A binder to this site on a bacterial PASTA domain-containing protein had to meet several kinds of chemistry at once: a strand edge offering backbone hydrogen bonds, hydrophobic side chains on that strand and a neighbouring helix, and acidic and basic residues around them.

The target sequence was: MKVTVNKTEIEIFQGATVGDAIRAYYSFHGQRVPSPLPEAEDAYGNRVAHDGALTEGSRLTVNVSFPD

The starting binder, a nanobody, was: EVQLLESGGGLVQPGGSLRLSCAASGFTSRRDEPSWVRQAPGKGPEWVSGINPRGGRTYYADSVQGRFTISRDNSKNTLYLQMNSLRAEDTAVYYCARFRIKPEGEEDDGSGSASRGQGTLVTVSS

Folding the sequences together gives this model.
Amino acid sequence: MKVTVNKTEIEIFQGATVGDAIRAYYSFHGQRVPSPLPEAEDAYGNRVAHDGALTEGSRLTVNVSFPD
Amino acid sequence: EVQLLESGGGLVQPGGSLRLSCAASGFTSRRDEPSWVRQAPGKGPEWVSGINPRGGRTYYADSVQGRFTISRDNSKNTLYLQMNSLRAEDTAVYYCARFRIKPEGEEDDGSGSASRGQGTLVTVSS
Repeated sequence: MKVTVNKTEIEIFQGATVGDAIRAYYSFHGQRVPSPLPEAEDAYGNRVAHDGALTEGSRLTVNVSFPD
Repeated sequence: EVQLLESGGGLVQPGGSLRLSCAASGFTSRRDEPSWVRQAPGKGPEWVSGINPRGGRTYYADSVQGRFTISRDNSKNTLYLQMNSLRAEDTAVYYCARFRIKPEGEEDDGSGSASRGQGTLVTVSS
């Protein structure tokens, strides 16, 4: 299943949640995963729950900034 | 093509330990995040642990933090999950998995889709 977080394409297991995609995004950037996770929005700007199911092609935006 | 083979599952008492192994030929790309995912009976899959492909930083779900340790042996192309202080709620089929990422602005390396193995059953029972 392919999803997108902040324009980064992530291929993730079937049954993954919004929270799983956010954590993978942090992991790719070498960053500690925050608790609680940051808020996520779908392609239409609606907030989505962290336990929400992902579907093929889901596009998420999370409000994060990664300093080097 | 990446092939993933899990082994090391079994029956263990609460408080016990197991080490899972995953033989894999495909955790060599910086786009692959070696990971463990588990699925308890009647539940959806749950991510357990992963290794950042660039820096080797390890990541754990809150439910296993401090009890499980992920590691890899690049010379043997093998991923491990050391599970300590096991509890009944750890009972699941455990899969090793390859998450794949394509950083924006990088070309597709053509190495195919994410995959996972057939799994190895871990049962924690009194």

Every structure and every effect on binding was computed, not measured. Residues are numbered sequentially along each chain, not by an antibody scheme. Each variant was built on the running best, initially the starting binder, and compared with it.

Due to E33N, the predicted interaction was undermined. In CDR1, E33 had formed a hydrogen bond with S27 on the target helix. The asparagine variant could not be placed reliably on the target, so no structural explanation was available.

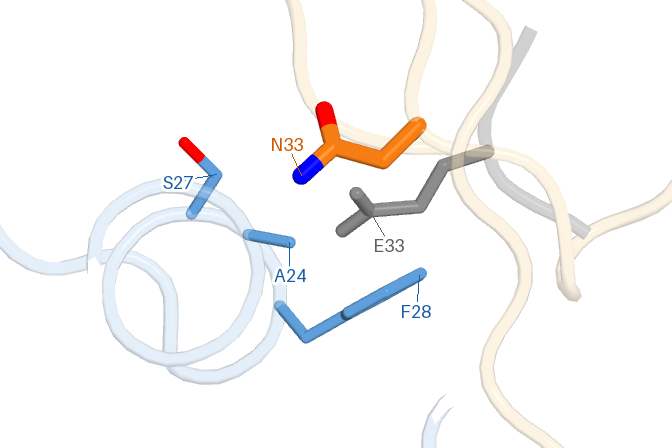
E33N beside target A24, S27 and F28, with the old side chain gray, the new one orange and target residues blue. Each close-up shows one of several predicted models, with close polar atoms joined by dashes; the text counts only contacts that most of the models share.

Introduced at the same position, E33I improved the predicted affinity. Isoleucine gave up the hydrogen bond but lay against target A24, S27 and F28, suggesting that this face of the helix preferred a nonpolar partner to a charged one. The variant became the running best.

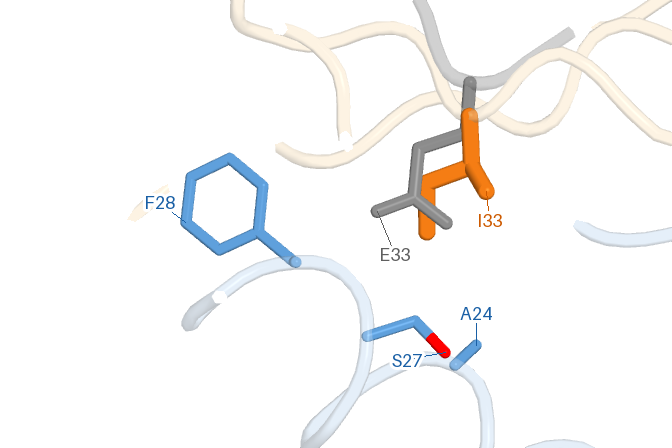
E33I beside target A24, S27 and F28.

I101A in CDR3 was expected to raise affinity greatly. Isoleucine had touched target I10 and F28, whereas alanine reached only F28. Elsewhere, binder W47 gained contact with target I12 and D20, and binder Y59 formed a hydrogen bond with target R23. Removing bulk may have let the whole binder settle more closely, and the mutation was carried forward.

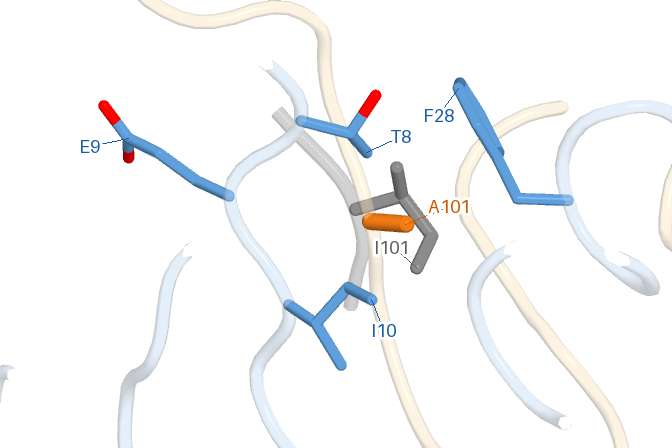
I101A near target T8, E9, I10 and F28.

The R100W variant performed worse in the predictions than the running best. This CDR3 residue kept its backbone hydrogen bond to target E11, and the new ring rested on E11, while binder W47 lost target I12. A bulky aromatic group was perhaps a poor cover for an acidic residue.

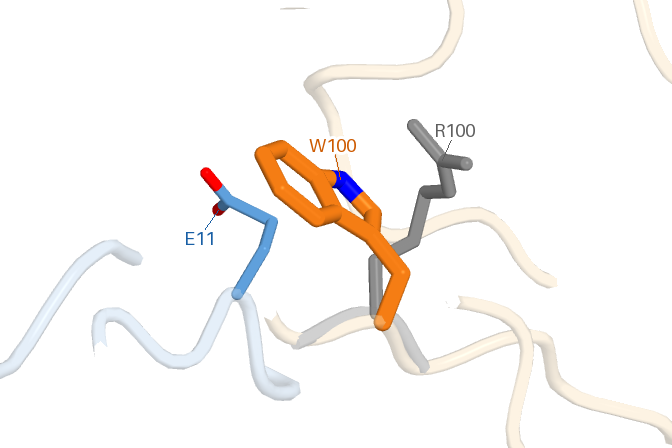
R100W beside target E11.

With E104R, the modelled binder appeared to bind less tightly. In CDR3, E104 had formed a salt bridge with target R59, despite lying near the acidic target E9. Arginine kept the backbone bond to target K7 and added a hydrogen bond to the backbone of target N6, but it set a positive charge beside R59. That reversal probably outweighed the gain.

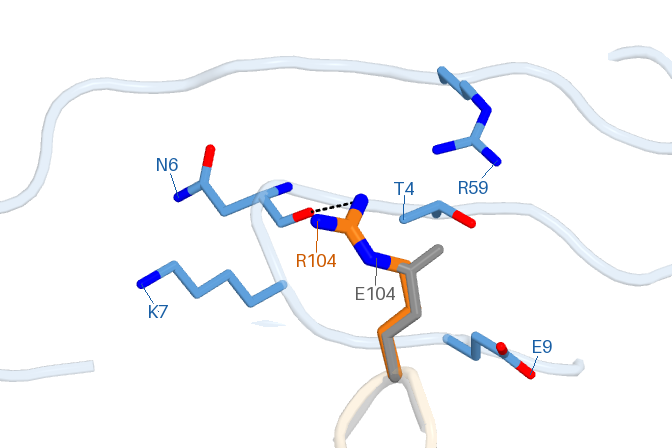
E104R among target N6, K7, E9 and R59.

R100Y left predicted binding essentially unchanged. Tyrosine preserved the backbone hydrogen bond to target E11 without resting on that residue as tryptophan had. A bond made by the main chain can survive a change of side chain, which may explain the tolerance. The running best kept R100.

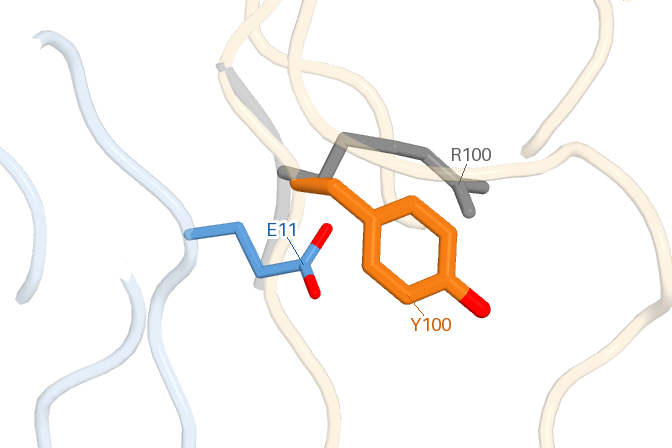
R100Y beside target E11.

Due to R54Y and E104K together, the computed interaction was weakened. In CDR2, R54 had made no lasting contact, and tyrosine reached target F28. Lysine at binder position 104, however, lost the salt bridge to target R59. This echoed E104R, although the two mutations could not be judged separately.

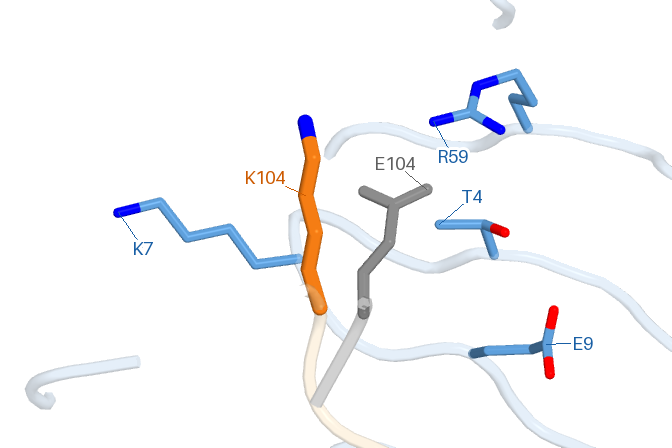
E104K among target T4, K7, E9 and R59.

Introduced into CDR2, N52H severely compromised the predicted affinity. Asparagine had only grazed target S27 and G30, while histidine formed hydrogen bonds to the backbone of target F28 and G30. Meanwhile, binder I33 lost target S27, binder W47 lost target I12, and binder Y59 lost its bond to target R23. The ring may have made its own contacts by displacing better ones.

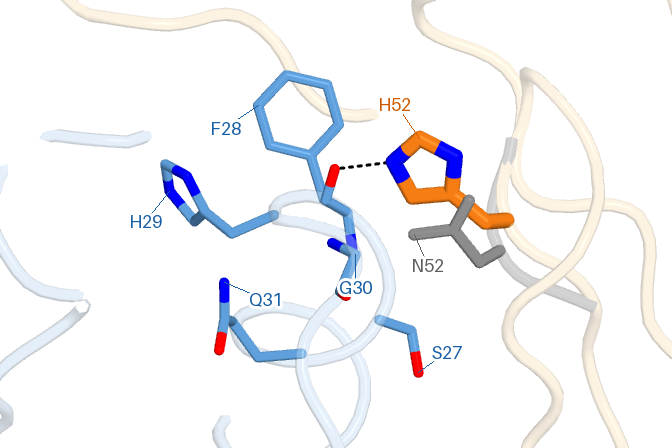
N52H near target S27, F28 and G30.

E104K with A114V, both in CDR3, was expected to lower affinity sharply. Valine kept alanine's contacts with target E11 and added target I12, but lysine again gave up the salt bridge, and binder W47 drew away from target I12 and D20. Extra bulk may have compounded the charge reversal, though neither mutation was tested alone.

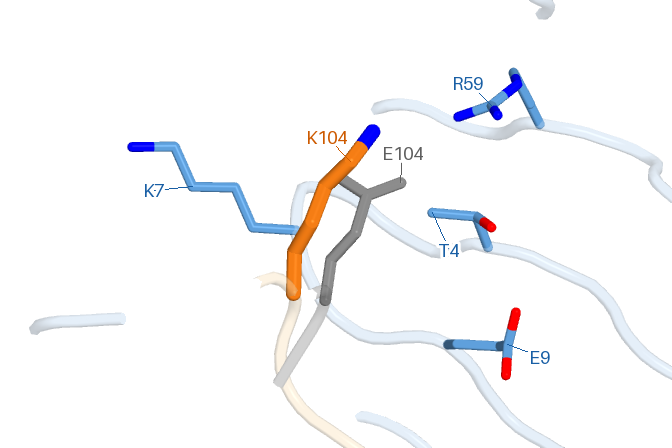
E104K near target K7, E9 and R59.

The variant combining Y59W and F99L was predicted to perform better than the running best. In CDR2, tryptophan lay against target R23 and V33 as tyrosine had, without the hydrogen bond to R23. In CDR3, leucine retained phenylalanine's contacts with target I12 and F13. Binder N52 also settled onto target S27. A better fit of shapes seemed likely, but neither mutation could take sole credit. Both were carried forward.

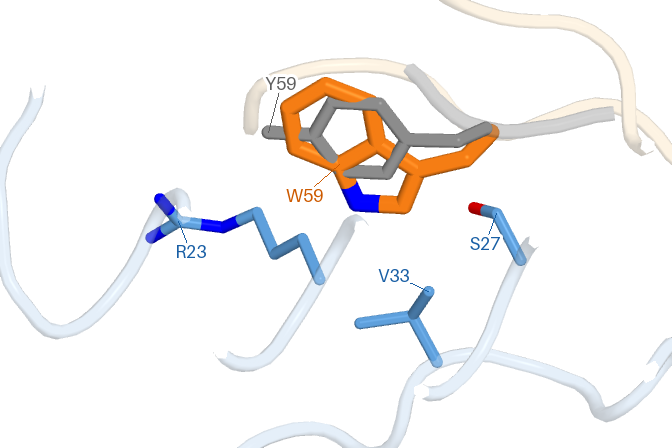
Y59W beside target R23, S27 and V33.

With S113T, the modelled binder appeared to bind about as tightly as before. Serine and threonine at this CDR3 position both merely brushed target E11, so the added methyl group apparently had little to engage. Serine was retained.

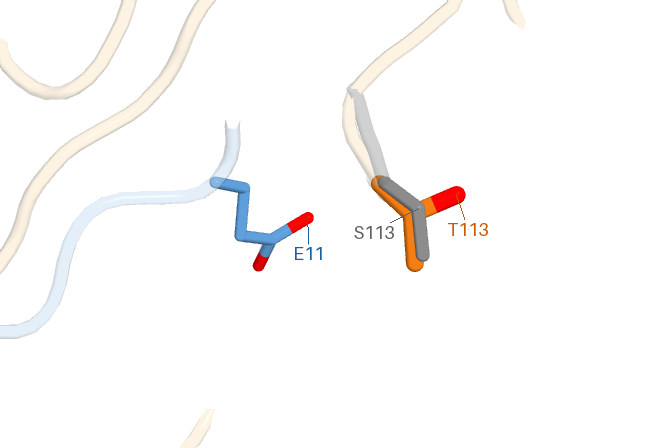
S113T near target E11.

W59I weakened predicted binding. Isoleucine still met target R23 and V33, while binder N52 traded its packing against target S27 for a hydrogen bond to that residue's backbone. A small branched side chain probably covered the same partners less fully than a broad aromatic ring.

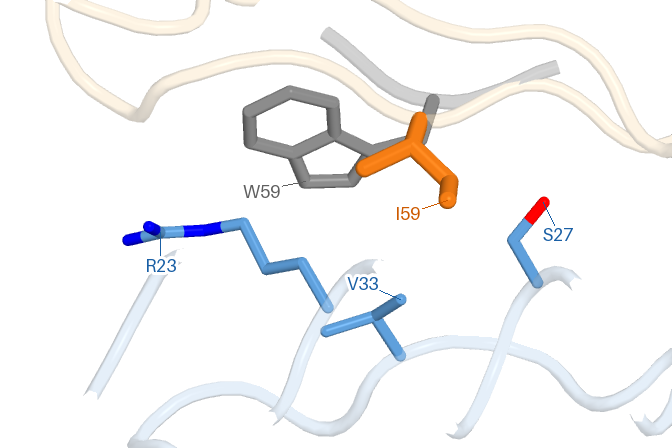
W59I beside target R23, S27 and V33.

After R30F, the computed interaction was largely undisturbed. Like arginine, phenylalanine at this CDR1 position made only glancing contact with target F28. A hydrophobic group usually helps only when it can be buried, and this one seemed too peripheral. The mutation was not kept.

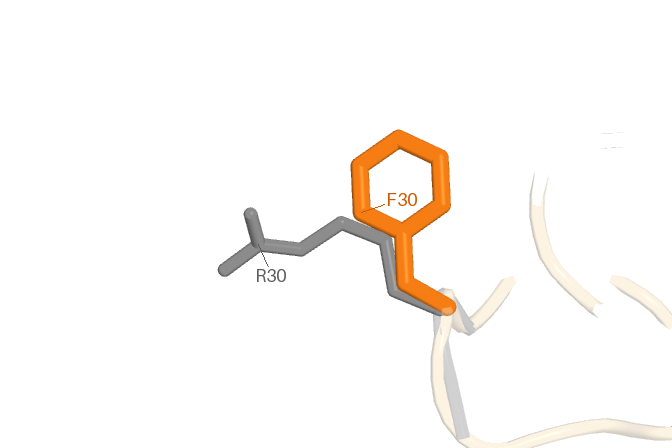
R30F, with no target residue close enough to be drawn.

Introduced together into CDR3, A101M and S113G compromised the predicted affinity. Methionine reached target I10 and A24 as well as F28, and glycine lost serine's faint contact with target E11. Binder R100 gained a salt bridge to E11, but binder P53 and L99 parted from target F28 and F13, respectively. Crowding at position 101 would fit the earlier benefit of alanine, although a more flexible loop might also have contributed.

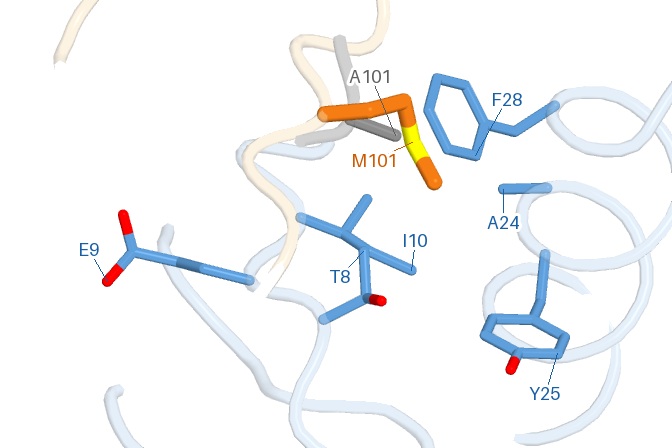
A101M among target I10, A24, Y25 and F28.

L99W in the binder was expected to lower affinity greatly. Tryptophan still touched target I12 and F13, but the binder's framework residues V37 and P45 lost target F13 and G15, respectively, and binder I33 lost target S27. The large ring probably wedged the surfaces apart.

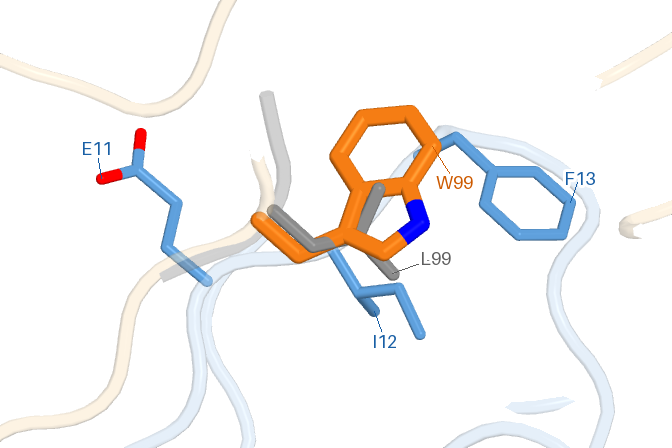
L99W beside target E11, I12 and F13.

The G105D variant performed worse in the predictions than the running best. This CDR3 glycine had lightly touched target E9, and aspartate made no stable contact. The contacts explained little, though repulsion from E9 or the loss of glycine's backbone freedom was possible.

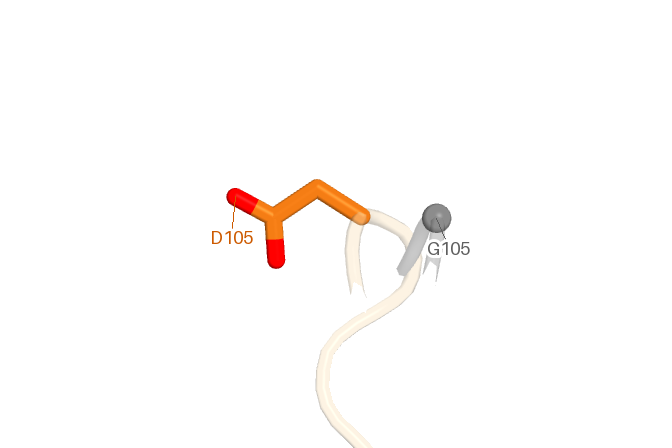
G105D, with no target residue near enough to be shown.

With N52P, the modelled binder appeared to bind less tightly. Proline kept contact with target S27 but not G30, and binder R57 lost its hold on the target loop at G30, Q31 and R32. Proline's rigid backbone may have reshaped CDR2, at a cost that a new contact between binder R54 and target F28 did not repay.

Wait

I need to correct the order here: the N52P variant came after the following one.

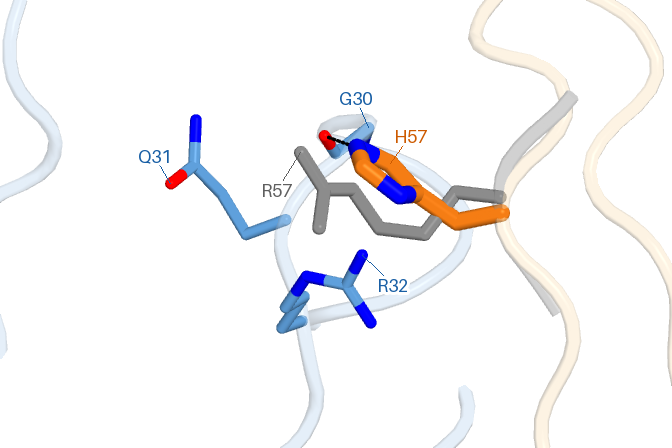
R57H beside target G30, Q31 and R32.

R57H with A101S greatly weakened predicted binding. In CDR2, arginine had bonded to the backbone of target G30 and lain along Q31 and R32, whereas histidine touched only R32. Serine still met target F28, but placed a hydroxyl beside that nonpolar ring, and binder K102 lost its salt bridge to target E9. Either mutation could have been responsible. Neither this variant nor the N52P variant that followed it was kept.

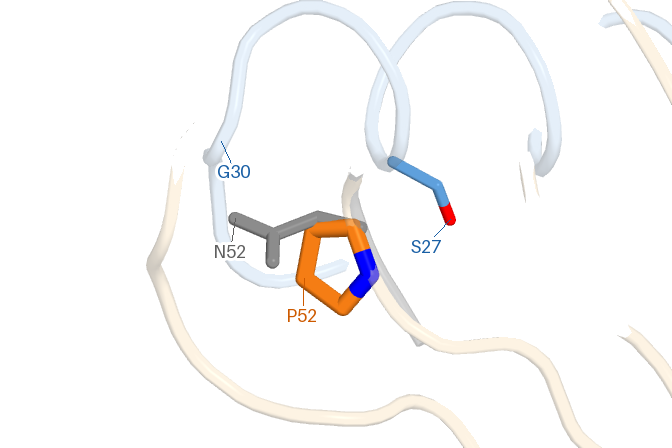
N52P beside target S27 and G30.

The best design overall carried E33I, Y59W, F99L and I101A, and was predicted to bind far better than the start, through a confidently modelled interface.

Its sequence was: EVQLLESGGGLVQPGGSLRLSCAASGFTSRRDIPSWVRQAPGKGPEWVSGINPRGGRTWYADSVQGRFTISRDNSKNTLYLQMNSLRAEDTAVYYCARLRAKPEGEEDDGSGSASRGQGTLVTVSS

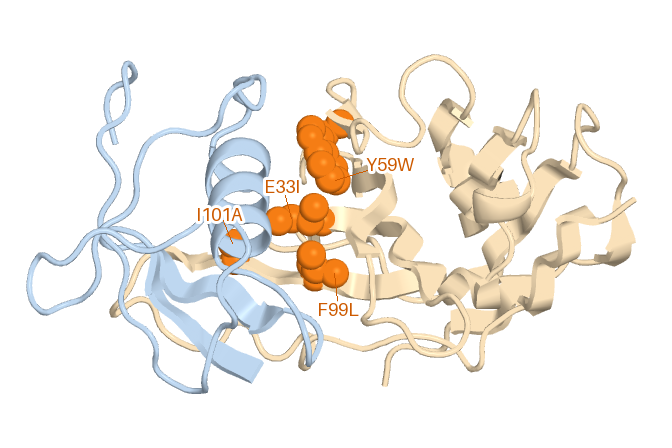
The final complex, with the target pale blue, the binder pale orange and side chains that differ from the start as orange spheres.

The predictions favored a binder that paired its CDR3 backbone at positions 100, 102 and 104 with target E11, E9 and K7, supported by salt bridges from binder K102 to target E9 and from binder E104 to target R59. They favored nonpolar side chains sized to their sites: binder I33 against the helix, a small A101 beside target F28, a moderate L99 on target I12 and F13, and a broad W59 over target R23 and V33. The binder's framework residues V37, P45 and W47 surrounded target F13, while its N52 and R57 held the end of the helix and the following loop. The predictions disfavored extra bulk at binder positions 99 and 101, tryptophan at 100, positive charge at 104, aspartate at 105, and histidine or proline at 52. A new local contact was seldom worth disturbing the rest of the interface.